# Fitting an antibody to a helix and loop of dTTP/UTP pyrophosphatase

A binder for this site must cover exposed hydrocarbon while satisfying the charges and backbone groups right beside it. On dTTP/UTP pyrophosphatase from Gammaproteobacteria, a leucine-rich helix end runs into an acidic loop, and an antibody Fv meets both. All structures and binding effects described here are computed, and none was measured.

Target sequence: MIYLASQSPRRKALLQQLGVTFEQFSADIDETPEDAELPANYVSRMATEKAQKGWLLLPETDAAIVIAADTSVIHNQQILGKPANQQEFNQMLHALSDNSHEVLTAVSLKTPEQQKTVLVSSQVTFCELTQQQIDWYWQTQEPLDKAGGYAIQGLAAQFITHMQGSYSAVVGLPLFETAQLLQWAKVELYER

Starting Fv: VH: QVQLVQSGSEVKKPGASVKVSCKASGYTFTDYIMSWVRQAPGQGLEWMGWIAPEIGFTKYGNNLQGRVTVTTDTSTATAYMEVRSLTSDDTAVYYCARIAARDTTRKDYVWGQGTLVTVSS VL: DVVMTQSPLSLPVTLGQPASISCRSSQSLVDSDGIKYLNWFQQRPGQSPRRLIYKGSIRDSGVPDRFSGSGSGTTFTLKISRVEAEDVGIYYCMQSFTSPYTFGQGTKVEIK

Here is the predicted structure of the unmutated complex.
Amino acid sequence: MIYLASQSPRRKALLQQLGVTFEQFSADIDETPEDAELPANYVSRMATEKAQKGWLLLPETDAAIVIAADTSVIHNQQILGKPANQQEFNQMLHALSDNSHEVLTAVSLKTPEQQKTVLVSSQVTFCELTQQQIDWYWQTQEPLDKAGGYAIQGLAAQFITHMQGSYSAVVGLPLFETAQLLQWAKVELYER
Amino acid sequence: QVQLVQSGSEVKKPGASVKVSCKASGYTFTDYIMSWVRQAPGQGLEWMGWIAPEIGFTKYGNNLQGRVTVTTDTSTATAYMEVRSLTSDDTAVYYCARIAARDTTRKDYVWGQGTLVTVSS
Amino acid sequence: DVVMTQSPLSLPVTLGQPASISCRSSQSLVDSDGIKYLNWFQQRPGQSPRRLIYKGSIRDSGVPDRFSGSGSGTTFTLKISRVEAEDVGIYYCMQSFTSPYTFGQGTKVEIK
């Protein structure tokens, strides 16, 4: 059985696009960055630990593969988390305005004896944002639970002038790499 | 000593519901998974489902067509199994069983005493 | 659903002699890491079931070493090296490879 250790509706919808049957649950971990941890290492470790935690919560005698992911928005080598309030959100959007930033997504697959994690980097470019646009976007409530204060497939799509890399990775689950991990775990994707 | 004590036998009419309780003691209730298995008279074992109480996640067998709900009350360390829209084919002894998660050190499979549910008109 | 087929369904045995029960699945119960998701249960007359073997061959705590499990792929065997009077009852295999978990029909072990 395939399990997705995430309650993200975006990751569910993305995994469904691969046509696999899976179950979904939450696997909470300590998401505190380690001292001097590079963003790429942090994102990879989060995906790895989420998949491990999810796997450990399942019955000892059940055959399981667990998929987990983690996504971070990176600006000036710093991770932009979820905005805690409107002031923090304003600072994030002004930093991203008329600029390019990196989005890192890691995906990890855990089998009983093995685990593999893949990191995907993409670049997203915003137009110049007016204060009216920033204030409007906060009021939609879309930013509240989003890394970097935005969602590329939502209302902020109108602010994005260019992206380079993997669209599905920026949304939250890199589908090419996830399909390769499933094949590595010997899941039949193309059976008739 | 780990114990699972189930509620007493029940007699039900077709179309009614039954809710069987399973009181756990002797271990940390949320660290383990609770499974439910039934056995019709003179028949074999049939898996009904399990619940992981720590995260509230459940899995069910397909044979009961959405008529089964498994729940827990962690404040009383009690698991519940409800079967709705009973028919005579649901006459069985119903067992709860504690099973290990991968994060547990104790791997033993512990069973309740069973609860006879009789469905007759 | 994975179909589990046991043979024999009835097994009269002589005390002190070996006994063997076979279980066949409609699909492999072995994952990509070689783990075998086959379990054996014993149900003595009038009692709740008891797990004997899990992961194909690992004995549960407190299970006598006269019980052993073997096999791979779709075919698995439970052996009792020397049958004792307390071994009377019904034995079930169960797969936990995929949901729903499914049991074999049972093998009734009786003393001749």

Numbering is sequential along each chain. Antibody residues carry VH or VL, and unprefixed residues belong to the target. Each mutant is made from, and compared with, the working design, the best so far.

## CDR-H3 and the neighboring VL loops

With VH Ala101→Gly, the Fv is predicted to bind less avidly. Alanine only grazes the stretch from Leu56 to Glu60, and glycine brushes just Leu58 and Glu60. So small a contact change explains little, though added loop flexibility may be the cost.

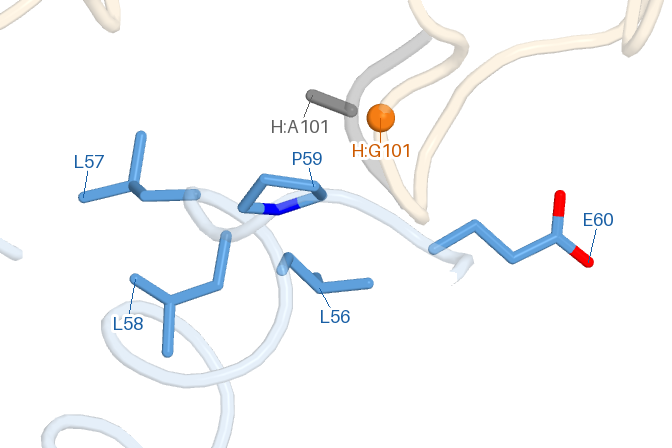
VH Ala101→Gly beside Leu56 to Glu60, with the old side chain gray, the new one orange and target residues blue. Each close-up shows one of several predicted models, with close polar atoms joined by dashes; the discussion ignores those that don't recur across predictions.

Given VH Asp103→Pro and VL Phe97→Trp, the modelled Fv binds less readily. Tryptophan keeps the contact with Ala63. Proline, which lacks an amide hydrogen, loses the backbone hydrogen bond to Leu56, and neighboring VH Arg102 loses its backbone bonds to Leu56 and Leu58. This disrupted pairing is the likelier cause.

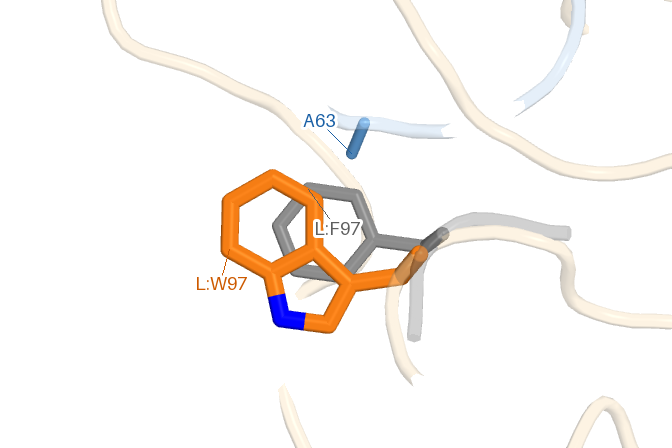
VL Phe97→Trp beside Ala63.

The computed effect of VH Ala100→Trp with VL Asp33→Val is detrimental. Tryptophan still touches and hydrogen-bonds to Glu60, but the backbone pairing disappears. Valine stays against Glu113 while giving up hydrogen bonds to Thr111 and the Glu113 backbone. Either loss could matter.

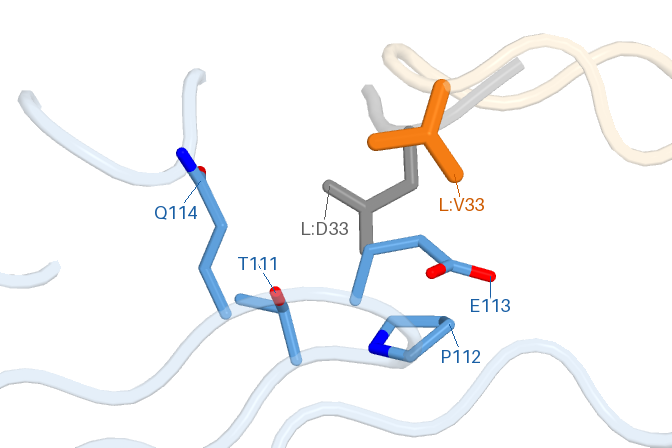
VL Asp33→Val beside Thr111, Pro112 and Glu113.

Against the working design, VH Arg102→Lys with VL Asp33→Phe is predicted to make a better binder. Lysine preserves the backbone pairing with Leu56 and Leu58 and adds a hydrogen bond to the Glu60 backbone. Phenylalanine spreads across Thr111, Pro112 and Glu113, perhaps covering enough surface to repay the lost aspartate bonds. Both mutations are carried forward.

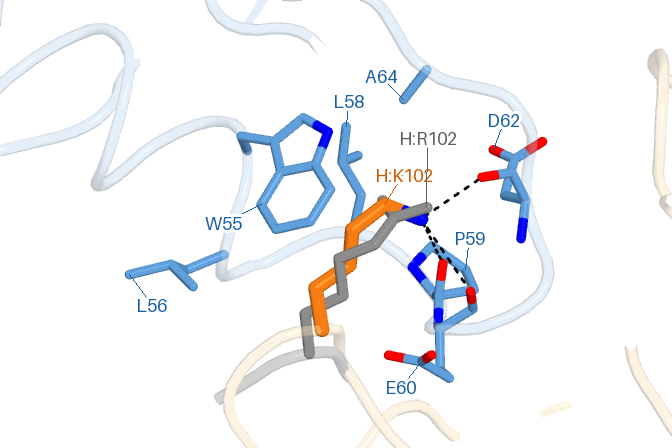
VH Arg102→Lys among Trp55, Leu56, Leu58, Pro59, Glu60 and Asp62.

## Around the acidic loop

Here VL Phe97→Tyr is examined, and predicted binding is essentially unaffected. Either ring rests on Ala63, and the hydroxyl finds no new partner. Phenylalanine stays.

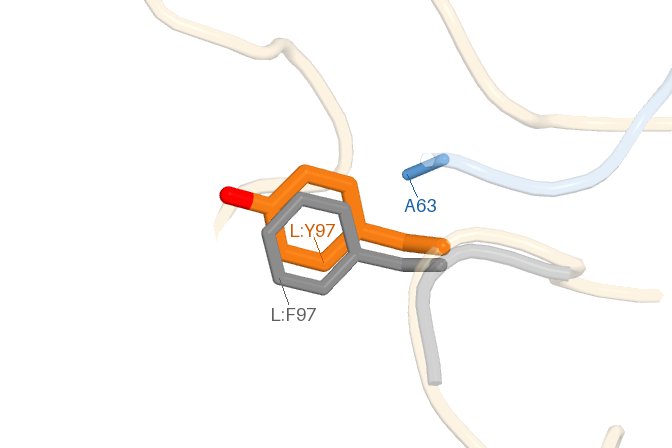
VL Phe97→Tyr beside Ala63.

With VH Lys107→Phe and VL Ser96→Gly, the Fv is expected to bind less avidly. Lysine's salt bridge to Glu60 vanishes, and phenylalanine finds no lasting contact. Glycine forfeits serine's hydrogen bond to the Thr61 backbone. Both mutations take polar partners from the loop, which plausibly explains the decline.

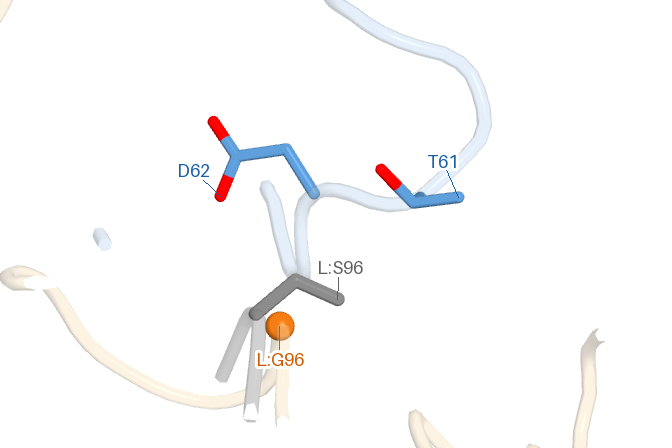
VL Ser96→Gly beside Thr61 and Asp62.

Carrying VH Lys102→Ile and VL Tyr101→Arg, the modelled Fv binds far less readily. Isoleucine keeps the backbone pairing, but its side chain cannot donate lysine's hydrogen bonds to the backbone of Pro59, Glu60 and Asp62. Arginine replaces a glancing tyrosine contact with a salt bridge to Asp62, yet this does not rescue the pair.

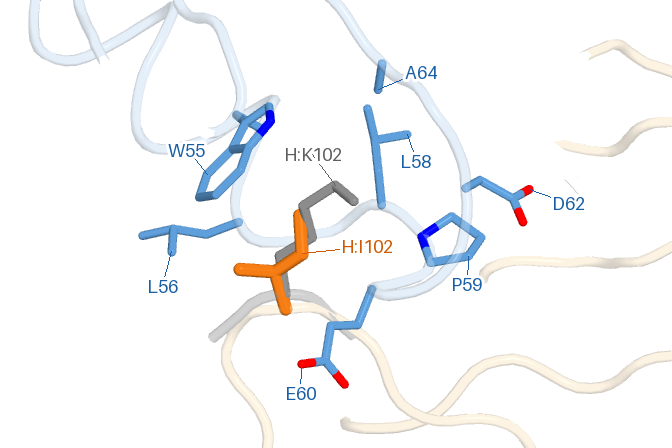
VH Lys102→Ile among Trp55, Leu56, Pro59, Glu60 and Asp62.

The predicted effect of VL Ile35→Tyr with VL Tyr101→Trp is about neutral. The new tyrosine retains Pro112 and hydrogen-bonds to Glu113, while tryptophan settles against Pro59 and Asp62. Elsewhere, VH Phe57 loses Leu58. The added contacts bring no clear net gain, and neither mutation is kept.

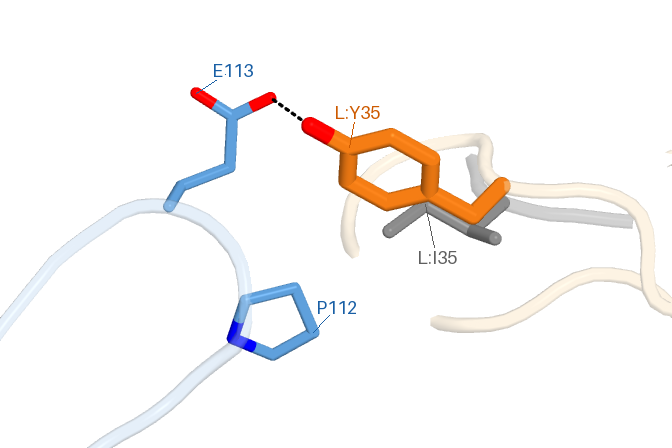
VL Ile35→Tyr beside Pro112 and Glu113.

## The VH nonpolar patch and CDR-L3

Against the working design, VH Ile99→Phe is predicted to leave a poorer binder. Isoleucine lies against Pro59, whereas the larger ring holds no stable contact, suggesting a poor fit. Glu60 gains a salt bridge to VL Arg51 but loses the one to VH Lys107.

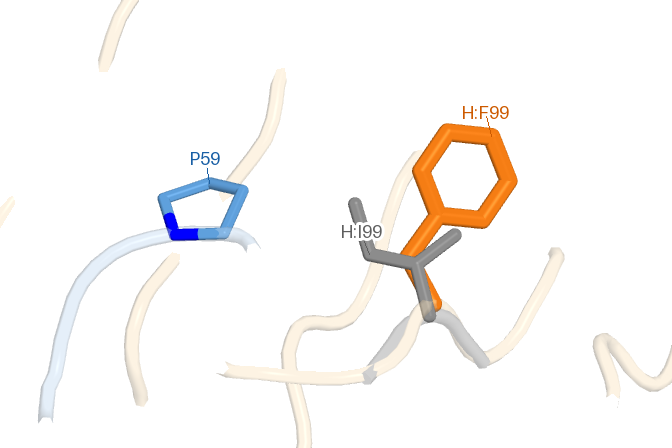
VH Ile99→Phe beside Pro59.

Here VH Phe57→Lys and VL Ser96→Ile are examined, and predicted binding is greatly diminished. Phenylalanine covers Tyr3, Glu23, Phe25 and Leu58, while lysine keeps only Glu23, forming a salt bridge. Isoleucine touches Thr61 without serine's hydrogen bond. An ion pair seems poor payment for these combined losses.

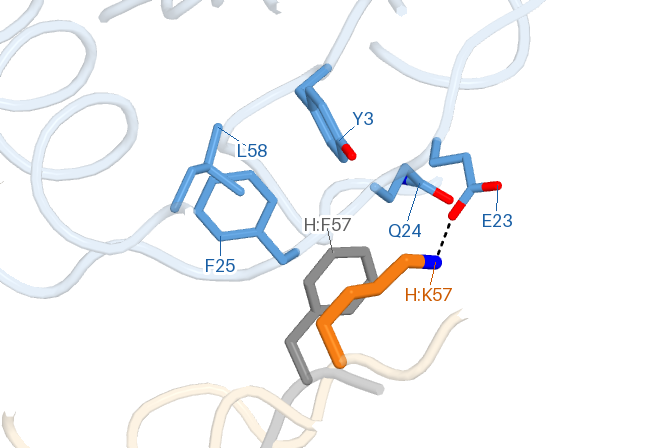
VH Phe57→Lys among Tyr3, Glu23, Phe25 and Leu58.

With VL Ser96→Asn and VL Phe97→Ile, the Fv is expected to bind much as before. Asparagine keeps the bond to the Thr61 backbone and adds bonds to the Thr61 and Asp62 side chains. However, isoleucine barely reaches Ala63, and VH Lys107 loses its salt bridge to Glu60. Gains and losses may cancel, and the working design stands.

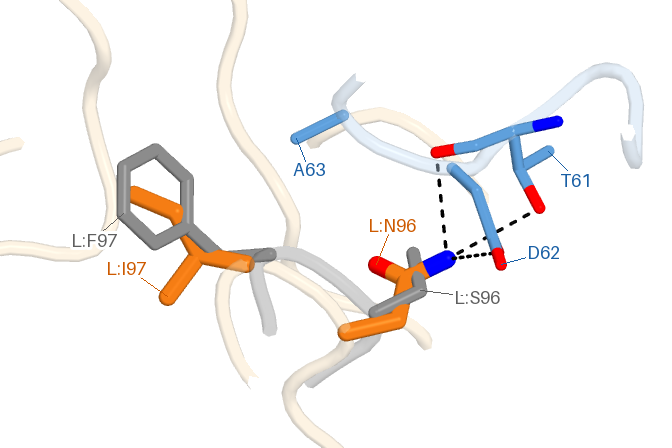
VL Ser96→Asn and VL Phe97→Ile beside Thr61, Asp62 and Ala63.

## The helix end and adjoining strands

Given VH Lys102→Arg and VH Asp103→Gly, the modelled Fv binds more readily. Both positions keep their backbone pairing. Arginine bonds to the Asp62 backbone but drops lysine's bonds to Pro59 and Glu60, while VL Tyr101 regains a hydrogen bond to Asp62. These contacts do not clearly explain the gain. Glycine gives up side-chain contact with Leu56, but may ease the turn or remove an unwelcome charge near the acidic loop. Both mutations are carried forward.

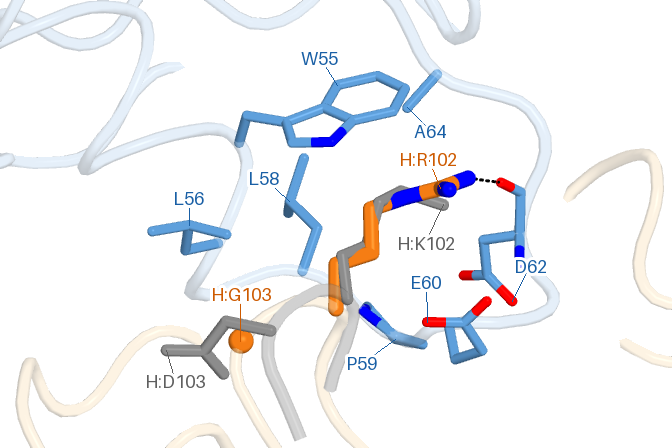
VH Lys102→Arg and VH Asp103→Gly among Trp55, Leu56, Leu58, Glu60 and Asp62.

The computed effect of VH Ile55→Arg is detrimental. Arginine gains a hydrogen bond to Ser26 and a salt bridge to Asp28, but abandons isoleucine's contacts with Phe25 and Leu57. Polar bonds must compete with water, so the nonpolar cover is probably worth more.

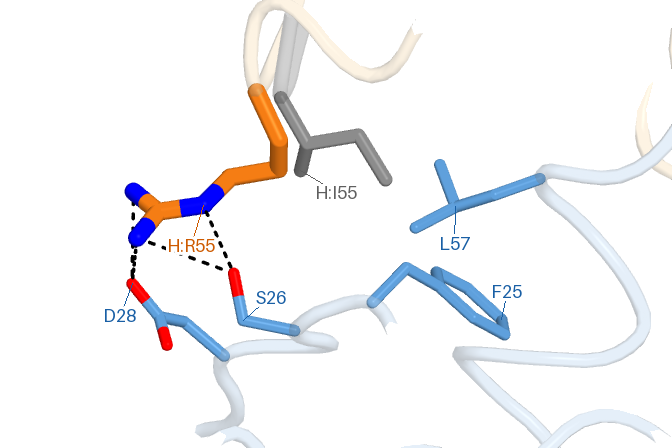
VH Ile55→Arg among Phe25, Ser26, Asp28 and Leu57.

Against the working design, VH Gly103→Asp with VL Ile35→Ala is predicted to make a poorer binder. Aspartate restores side-chain contact with Leu56. Alanine no longer reaches Pro112, and VL Phe33 loses Pro112 and Ala185, suggesting that isoleucine braces that ring. The two mutations' shares cannot be separated.

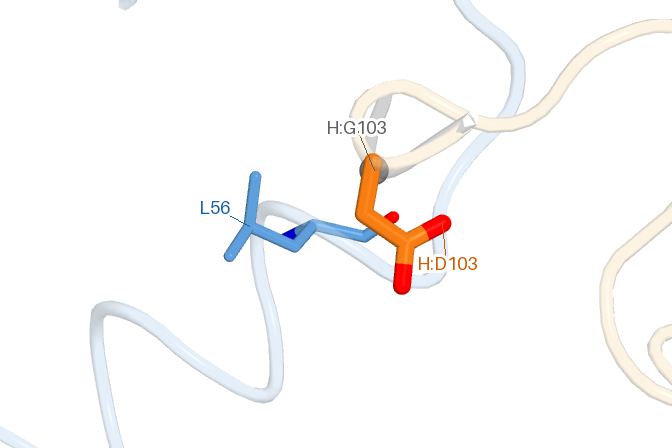
VH Gly103→Asp beside Leu56.

Here VH Gly103→Ser is examined, and predicted binding is about unchanged. Serine keeps the backbone pairing with Leu56 and adds a side-chain hydrogen bond and contact there. Glycine's flexibility therefore seems dispensable, although glycine stays in the working design.

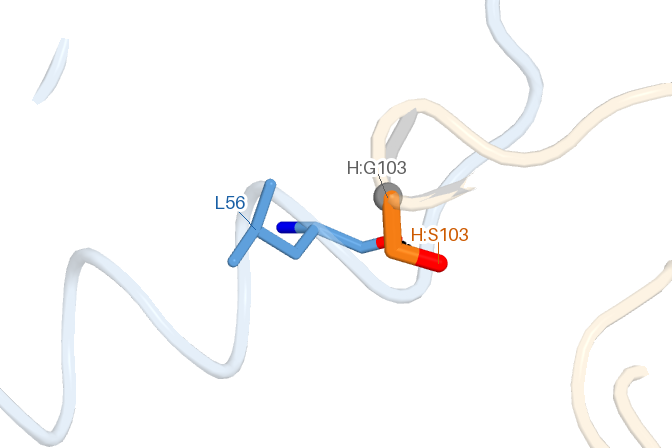
VH Gly103→Ser beside Leu56.

With VH Ala52→Val, the Fv is predicted to bind more avidly. Alanine scarcely reaches Leu57, while valine sits against it without disturbing other contacts. The extra methyl groups probably fill a small hydrophobic gap, and the mutation is carried forward.

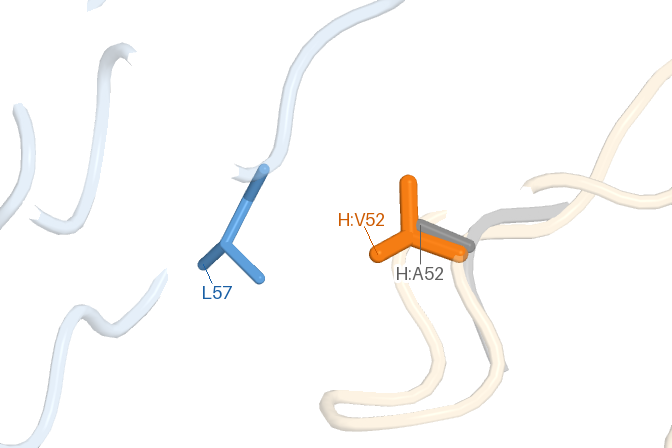
VH Ala52→Val beside Leu57.

Carrying VH Ile33→Val and VH Phe57→Leu, the modelled Fv binds less readily. Valine keeps Pro59 but loses Leu58, and leucine keeps Tyr3 and Phe25 but loses Glu23. VH Ile99 also slips off Pro59. Together, the smaller side chains appear to loosen the fit.

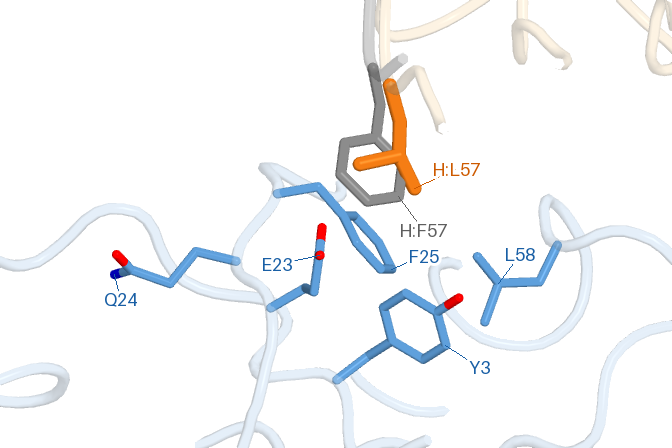
VH Phe57→Leu among Tyr3, Glu23, Phe25 and Leu58.

## The whole interface

The best design differs from the start by VH Ala52→Val, VH Asp103→Gly and VL Asp33→Phe, with VH Arg102 restored. It is predicted to bind far better than the starting Fv, and its interface is modelled with confidence.

Final Fv: VH: QVQLVQSGSEVKKPGASVKVSCKASGYTFTDYIMSWVRQAPGQGLEWMGWIVPEIGFTKYGNNLQGRVTVTTDTSTATAYMEVRSLTSDDTAVYYCARIAARGTTRKDYVWGQGTLVTVSS VL: DVVMTQSPLSLPVTLGQPASISCRSSQSLVDSFGIKYLNWFQQRPGQSPRRLIYKGSIRDSGVPDRFSGSGSGTTFTLKISRVEAEDVGIYYCMQSFTSPYTFGQGTKVEIK

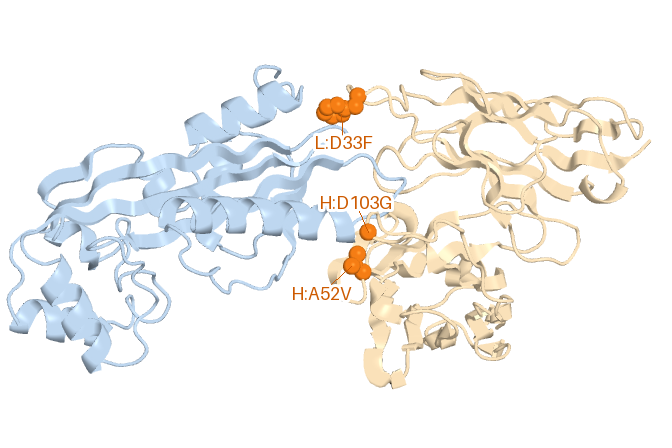
The final complex, with the target pale blue, the Fv pale orange and side chains that differ from the start as orange spheres.

The predictions favor a CDR-H3 that pairs its backbone with Leu56, Leu58 and Glu60, with a long, positive hydrogen-bond donor at VH 102 and a small, uncharged glycine or serine at VH 103. Along the acidic loop, they favor keeping VH Lys107 near Glu60 and a polar side chain at VL 96 for Thr61.

Around this polar center they favor fitted nonpolar cover: VH Val52 and VH Ile55 on Leu57, VH Phe57 over Tyr3 and Phe25, VH Ile33 and VH Ile99 on Pro59, and VL Phe33 and VL Ile35 at Pro112. Several of these preferences rest on paired mutations and remain inferences. The predictions argue against glycine at VH 101, proline at VH 103, a bulky ring at VH 99, and trading nonpolar contact for a new salt bridge.